A tryptophan with its backbone open to hydrogen bonding marked this site on the RanBD1 domain of bovine Ran-specific GTPase-activating protein. The binder was a nanobody. All structures and binding outcomes described here came from computational prediction, not measurement.

Target: QFEPIVSLPEQEIKTLEEDEEELFKMRAKLFRFASENDLPEWKERGTGDVKLLKHKEKGTIRLLMRRDKTLKICANHYITPMMELKPNAGSDRAWVWNTHADFADECPKQELLAIRFLNAENAQKFKTKFEECRKEIEE

Starting nanobody: EVQLVESGGGLVQPGRSLTLSCAASGFTISGMVLGWYRQAPGKQRELVAAISNGLPHYADSVKGRFTISRDNAKNSIYLQMNSLRPEDTALYYCAAKYSDGTDQYWGQGTQVTVSS

Structure prediction before any mutation:
């Protein structure tokens, strides 16, 4: 008796990035420090593009990273004035920092993160932009 | 037969340096989580340093003074200890585990004594 239901146009999945300006994008590998066991470990958390995104209206800046293929978020947190990128013990292509609230999962988590780039030049570009963002937020 | 054998300990004066070595046999250290622990008399064993995925981690008490490294070709783990203090006196153990976390292997330890 009833005919086909009218199909709605396919809607793109909203990523929340539509309201943000992309300040930086670069390929990297992300690690999370796991100290739950006796001998602690830097566990790989994802490989993909790390982005620094500025909200067009609020002016807040966050770091967002999604894994290749699945596009699942593996890092998501605001840049704060107290964040500091530290070198990883002599490495010229990796940075380590703390975040108080990473929202990659449903609940915010305090994390110690490391990010590694293809080479030292890329790592330095990331640090330069990160520090620009941090100073912008500080002001 | 799986073995971790430490060497390089000894008696040194404060402010001096030592390098500890740990040779692995019966398995390859490539891909493993590696570390150094120490235990002073009457105290609990404590982590000194760990390395995994090319990334080190250090206890706050040794940051800037100690450096962990690995040489996969020699199947060996190292701990460079600079600016040694009397508080660094301990039996130092090398440790290794697979990332899946089931078993952790230990060496027998090498004594480091920092004294005037």
């Amino acid at each position: 008796q009833f005919e086909p239901i009218v199909s709605l146009p396919e809607q793109e999945i909203k990523t929340l990035e539509e309201d943000e300006e992309e300040l930086f994008k670069m390929r990297a590998k992300l690690f999370r420090f796991a100290s739950e066991n006796d001998l602690p470990e830097w566990k790989e958390r994802g490989t993909g593009d790390v982005k620094l995104l500025k909200h067009k209206e609020k002016g807040t800046i966050r770091l967002l990273m999604r894994r290749d293929k699945t596009l699942k978020i593996c890092a998501n947190h605001y840049i704060t004035p107290m964040m500091e990128l530290k070198p990883n013990a002599g490495s010229d292509r990796a940075w380590v920092w703390n975040t108080h609230a990473d929202f990659a999962d449903e609940c915010p988590k305090q994390e110690l993160l490391a990010i590694r780039f293809l080479n030292a030049e890329n790592a330095q570009k990331f640090k330069t932009k990160f520090e620009e963002c941090r100073k912008e937020i500080e002001e | 037969e799986v073995q971790l054998v430490e060497s390089g300990g000894g008696l040194v004066q404060p402010g001096r340096s030592l390098t500890l070595s740990c040779a692995a046999s019966g398995f390859t250290i490539s891909g493993m989580v590696l570390g150094w622990y120490r235990q002073a008399p009457g105290k609990q064993r404590e982590l000194v340093a760990a390395i995994s995925n090319g990334l080190p981690h250090y206890a706050d008490s040794v940051k800037g003074r100690f450096t962990i490294s690995r040489d996969n070709a020699k199947n060996s783990i190292y701990l460079q200890m600079n600016s040694l203090r009397p508080e660094d006196t301990a039996l130092y153990y090398c440790a290794a585990k697979y990332s899946d976390g089931t078993d952790q292997y230990w060496g027998q330890g090498t004594q480091v004594t920092v004294s005037s």

Numbering is sequential along each chain, not by an antibody scheme. The nanobody's CDR2 lay along that tryptophan, W42, while CDR1, CDR3 and the framework met target residues D38 to E41. Each mutant was made from, and compared with, the incumbent, the best design so far.

## Mutant 1

N53L, L55W and Q104W were predicted to weaken binding severely. Binder N53 had hydrogen-bonded to the target's W42 backbone, and L55 had rested against target F31, W42 and N88. The mutant could not be placed reliably, so lost bonding and crowding were only possible explanations.

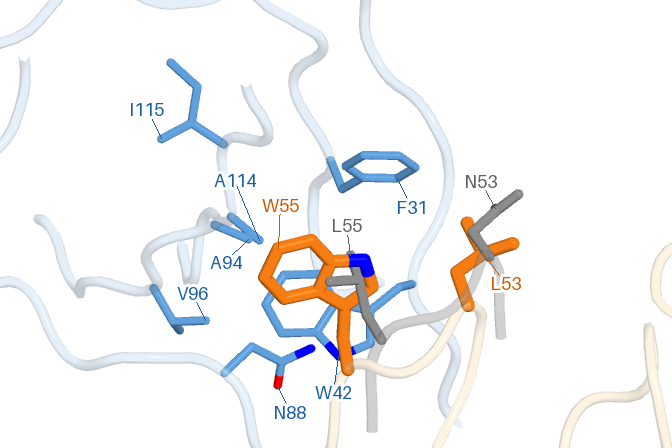
L55W and N53L near target F31, W42 and N88, with old side chains gray, new ones orange and target residues blue. In every panel, a dashed line is a polar contact in that particular model; the text counts only contacts that most of the models share.

## Mutant 2

L34I was expected to give a weaker binder. Either side chain at this CDR1 position only grazed target L39. Binder P56 lost contact with target A89 while Q104 gained a hydrogen bond to target D38, an exchange that did not clearly explain the decline.

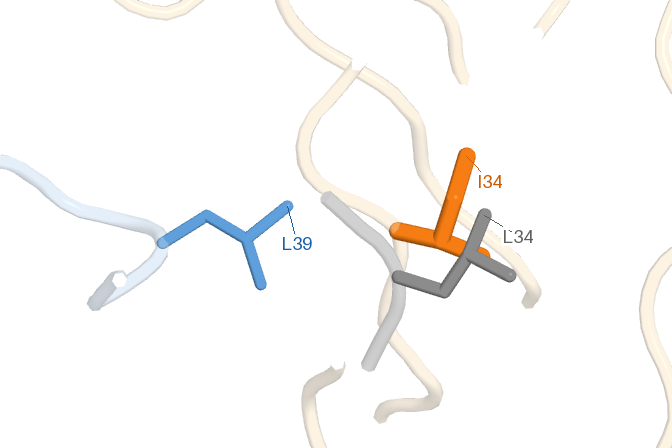
L34I beside target L39.

## Mutant 3

With V33Y, A50V and N53Y, predicted binding was far weaker. Binder V33 and A50 had fitted against the target's L39 to E41 stretch, and N53 against target F31. All three replacements were larger and may not have fitted, but no dependable model of the complex emerged.

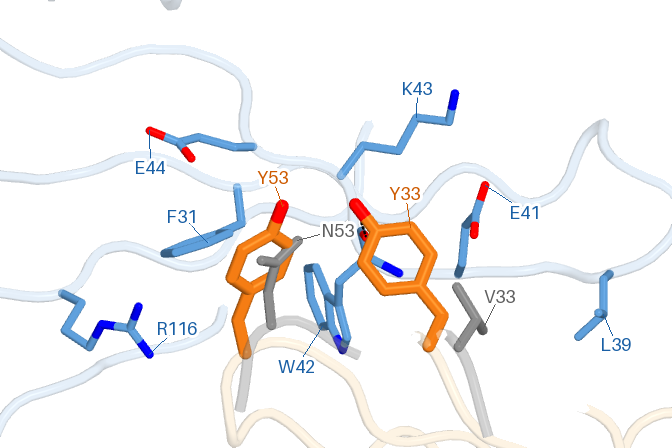
N53Y and V33Y with target F31, L39, E41 and W42.

## Mutant 4

H57Y, K97R and G101R were predicted to strengthen binding and were carried forward. Where K97 had leaned on target L39, arginine hydrogen-bonded to its backbone, touched N37 and formed a salt bridge with E41. Binder Y57 kept the contact with target F33, and R101 brushed target N37. Positive charge plausibly suited this acidic stretch, although no single mutation could be credited.

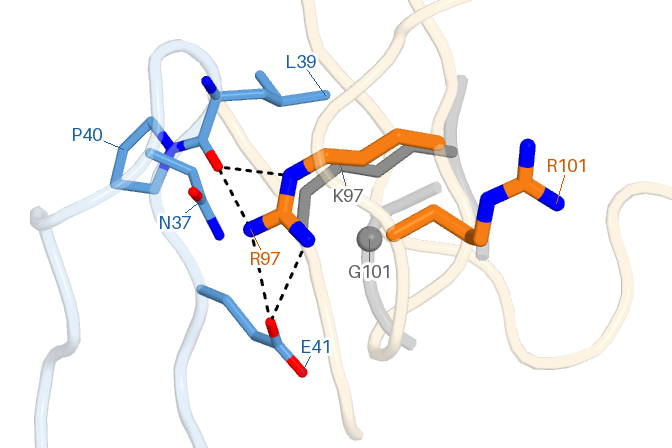
K97R and G101R near target N37, L39 and E41.

## Mutant 5

The mutant bearing V33I, Y58I and S99E was expected to be a weaker binder. I33 kept valine's contacts, but I58 gave up tyrosine's contact with target A89. Binder S99 had hydrogen-bonded to target E41, whereas glutamate put a negative charge beside it, probably causing repulsion.

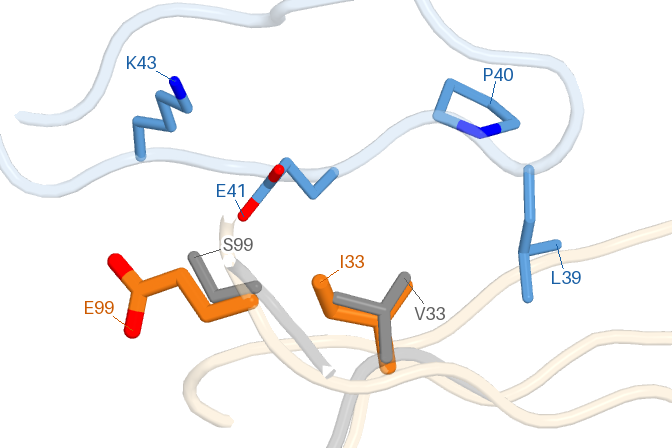
V33I and S99E near target L39, E41 and K43.

## Mutant 6

P56T, R97K and D100G strengthened predicted binding, giving a new incumbent. T56 retained proline's backbone hydrogen bond to target W42 and added bonds to N88 and G90, having the hydroxyl and backbone NH that proline lacks. G100 bonded through its backbone to target E41, where aspartate had made no lasting contact. The restored K97 kept arginine's salt bridge. The added hydrogen bonds may together have explained the gain.

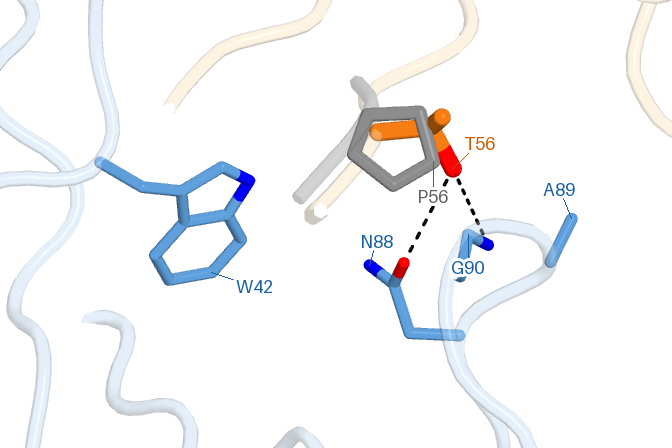
P56T with target W42, N88 and G90.

## Mutant 7

Q104V was predicted to strengthen binding slightly and was kept. Glutamine had scarcely reached target D38 and L39, but valine settled against both, suggesting that a compact nonpolar group suited the leucine. Binder A95 also gained contact with target L39, and Y57 with target L112.

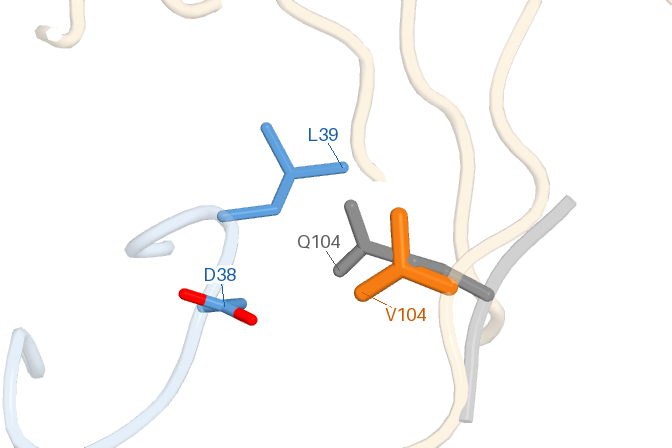
Q104V beside target D38 and L39.

## Mutant 8

G35F, T56Y and Y57D were predicted to weaken binding. F35 reached target L39 and P40, but binder V33 and Y37 lost their hold on L39, perhaps displaced by the ring. Y56 lacked threonine's side-chain hydrogen bond to target N88, and D57 kept contact with target F33 but not L112.

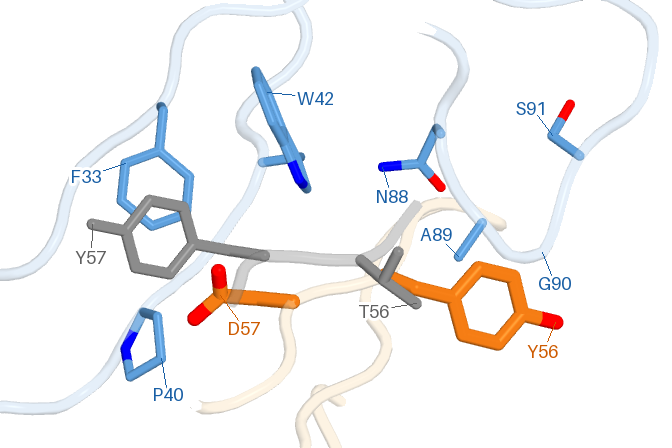
T56Y and Y57D near target F33, W42 and N88.

## Mutant 9

A weaker binder was expected from S99Y, T102S and V104Q. Y99 lay against target E41 without serine's hydrogen bond, and S102 still touched target N37. Binder positions 104 and 95 both lost contact with target L39, so undoing the earlier valine gain probably contributed.

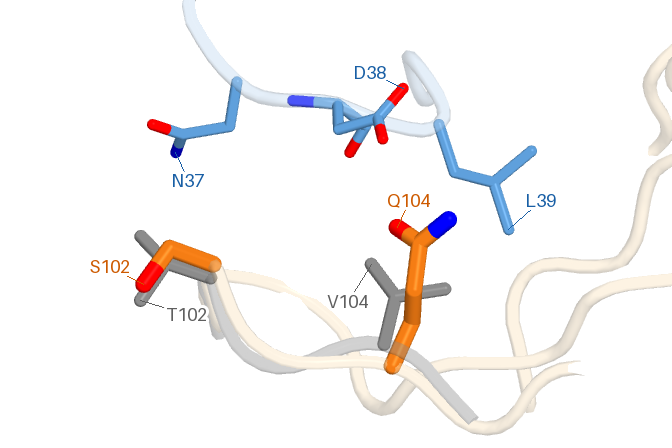
V104Q and T102S with target N37, D38 and L39.

## Mutant 10

N53D, Y57H and S99P left predicted binding about the same, and the incumbent stayed. D53 gained a salt bridge with target R116, but lost the W42 hydrogen bond and sat near the like-charged E44. H57 lost contact with target L112, and P99 made no hydrogen bond to target E41. Gains and losses may have cancelled.

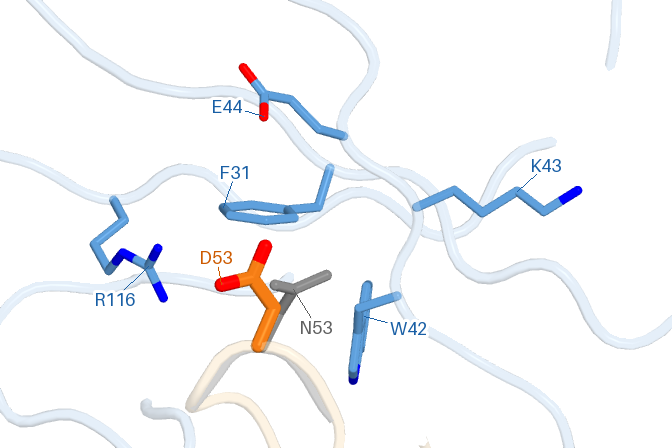
N53D among target F31, W42, E44 and R116.

## Mutant 11

V33Y, L34K and K97F were expected to make a much weaker binder. F97 still touched target L39, but its ring could not replace lysine's hydrogen bonds to the D38 and L39 backbone. Y33 shifted from target L39 to P40, while binder K34 and Y37 also lost contact with L39. New bonds from binder R101 apparently failed to compensate for the disturbed grip on this loop.

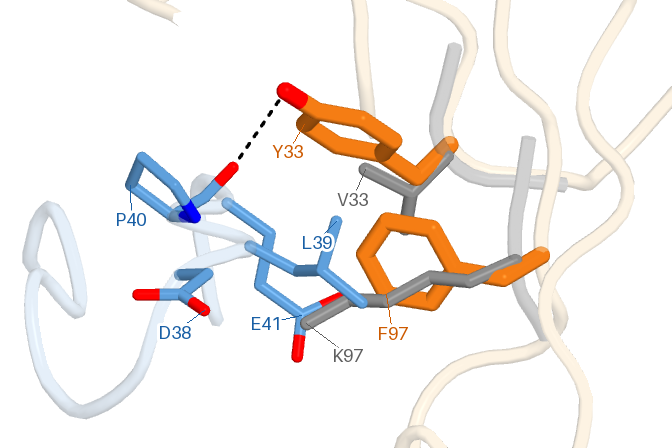
K97F and V33Y along target D38 to E41.

## Mutant 12

G100Y made little difference to predicted binding and was not adopted. Tyrosine preserved the backbone bond to target E41, lay against K43 and hydrogen-bonded to the E44 backbone, while binder S52 lost contact with target E41. There seemed to be room for a ring, but no net benefit.

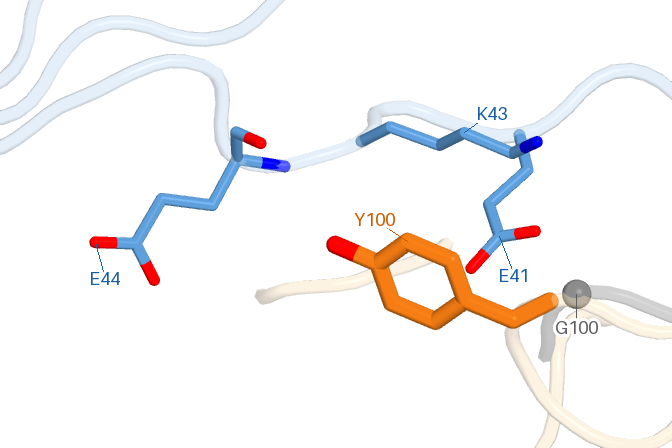
G100Y near target E41, K43 and E44.

## Mutant 13

Together, V33F, L34W and T56Y were predicted to weaken binding. F33 kept contact with target E41 but lost L39, which binder W34, like leucine before it, hardly touched. Y56 again forfeited the side-chain bond to target N88. Binder A95 and K97 also lost contacts with the target's D38–L39 loop, suggesting a looser fit.

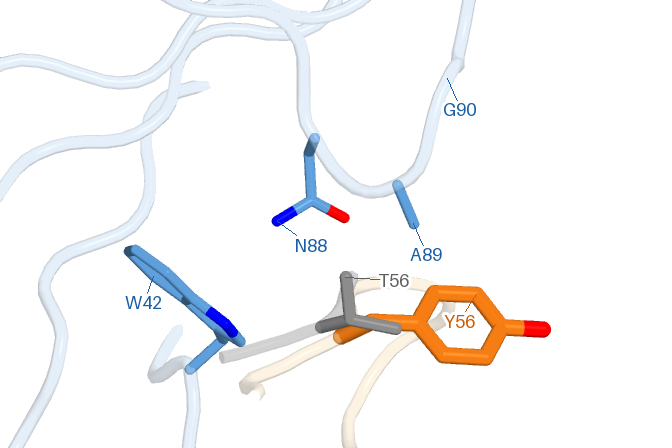
T56Y with target W42, N88 and A89.

## Mutant 14

With Y57H, K97R and S99P, binding was expected to be essentially unchanged, so the incumbent remained. R97 kept lysine's hydrogen bonds and added a salt bridge with target E41. This may have offset the loss of the target L112 contact at position 57 and of serine's bond to E41.

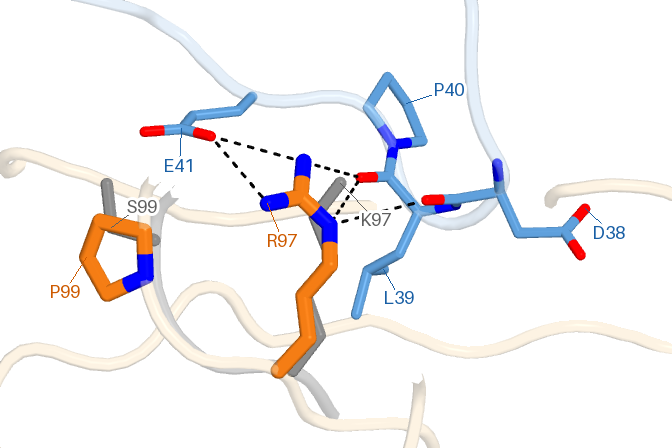
K97R and S99P near target D38, L39 and E41.

## Mutant 15

S99K was predicted to be roughly neutral and was not retained. Lysine only skimmed target E41 and formed no salt bridge, which implied that serine's hydrogen bond there was dispensable.

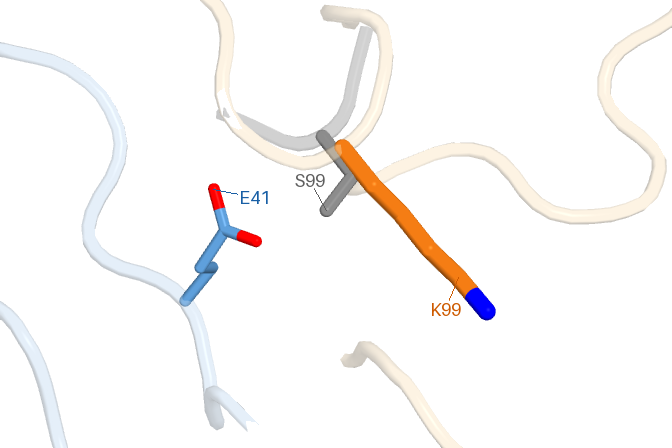
S99K beside target E41.

## The resulting design

Mutant 7 was the best overall. It carried P56T, H57Y, D100G, G101R and Q104V, had a confidently modelled interface, and was expected to be a far stronger binder than the starting nanobody.

Final nanobody: EVQLVESGGGLVQPGRSLTLSCAASGFTISGMVLGWYRQAPGKQRELVAAISNGLTYYADSVKGRFTISRDNAKNSIYLQMNSLRPEDTALYYCAAKYSGRTDVYWGQGTQVTVSS

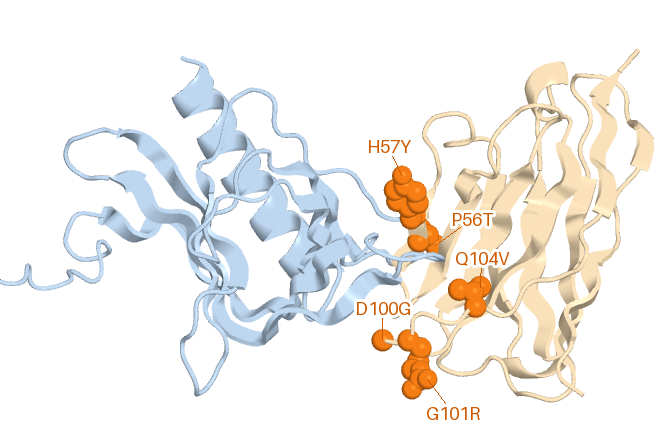
The final complex, with the target pale blue, the binder pale orange and side chains that differ from the start as orange spheres.

## What the predictions favored

The predictions favored a binder that held two neighboring patches. Around target W42, CDR2 supplied hydrogen bonds from small polar residues at 52, 53 and 56, with leucine at 55 against target F31 and an aromatic ring at 57 against target F33. Around target L39, the preferred arrangement combined compact nonpolar side chains at binder 33, 95 and 104 with framework Y37, plus lysine or arginine at 97 to bond to the loop's backbone.

Binder position 100 accepted glycine or tyrosine, and 99 tolerated lysine and, in combination, proline. The predictions disfavored replacing binder L34, enlarging 33 or 35, placing bulky hydrophobic groups at 53 or rings at 55, 56 or 97, and setting an acid at 99 beside target E41. Apart from L34I, those mutations appeared only in combinations, so their individual costs remained uncertain.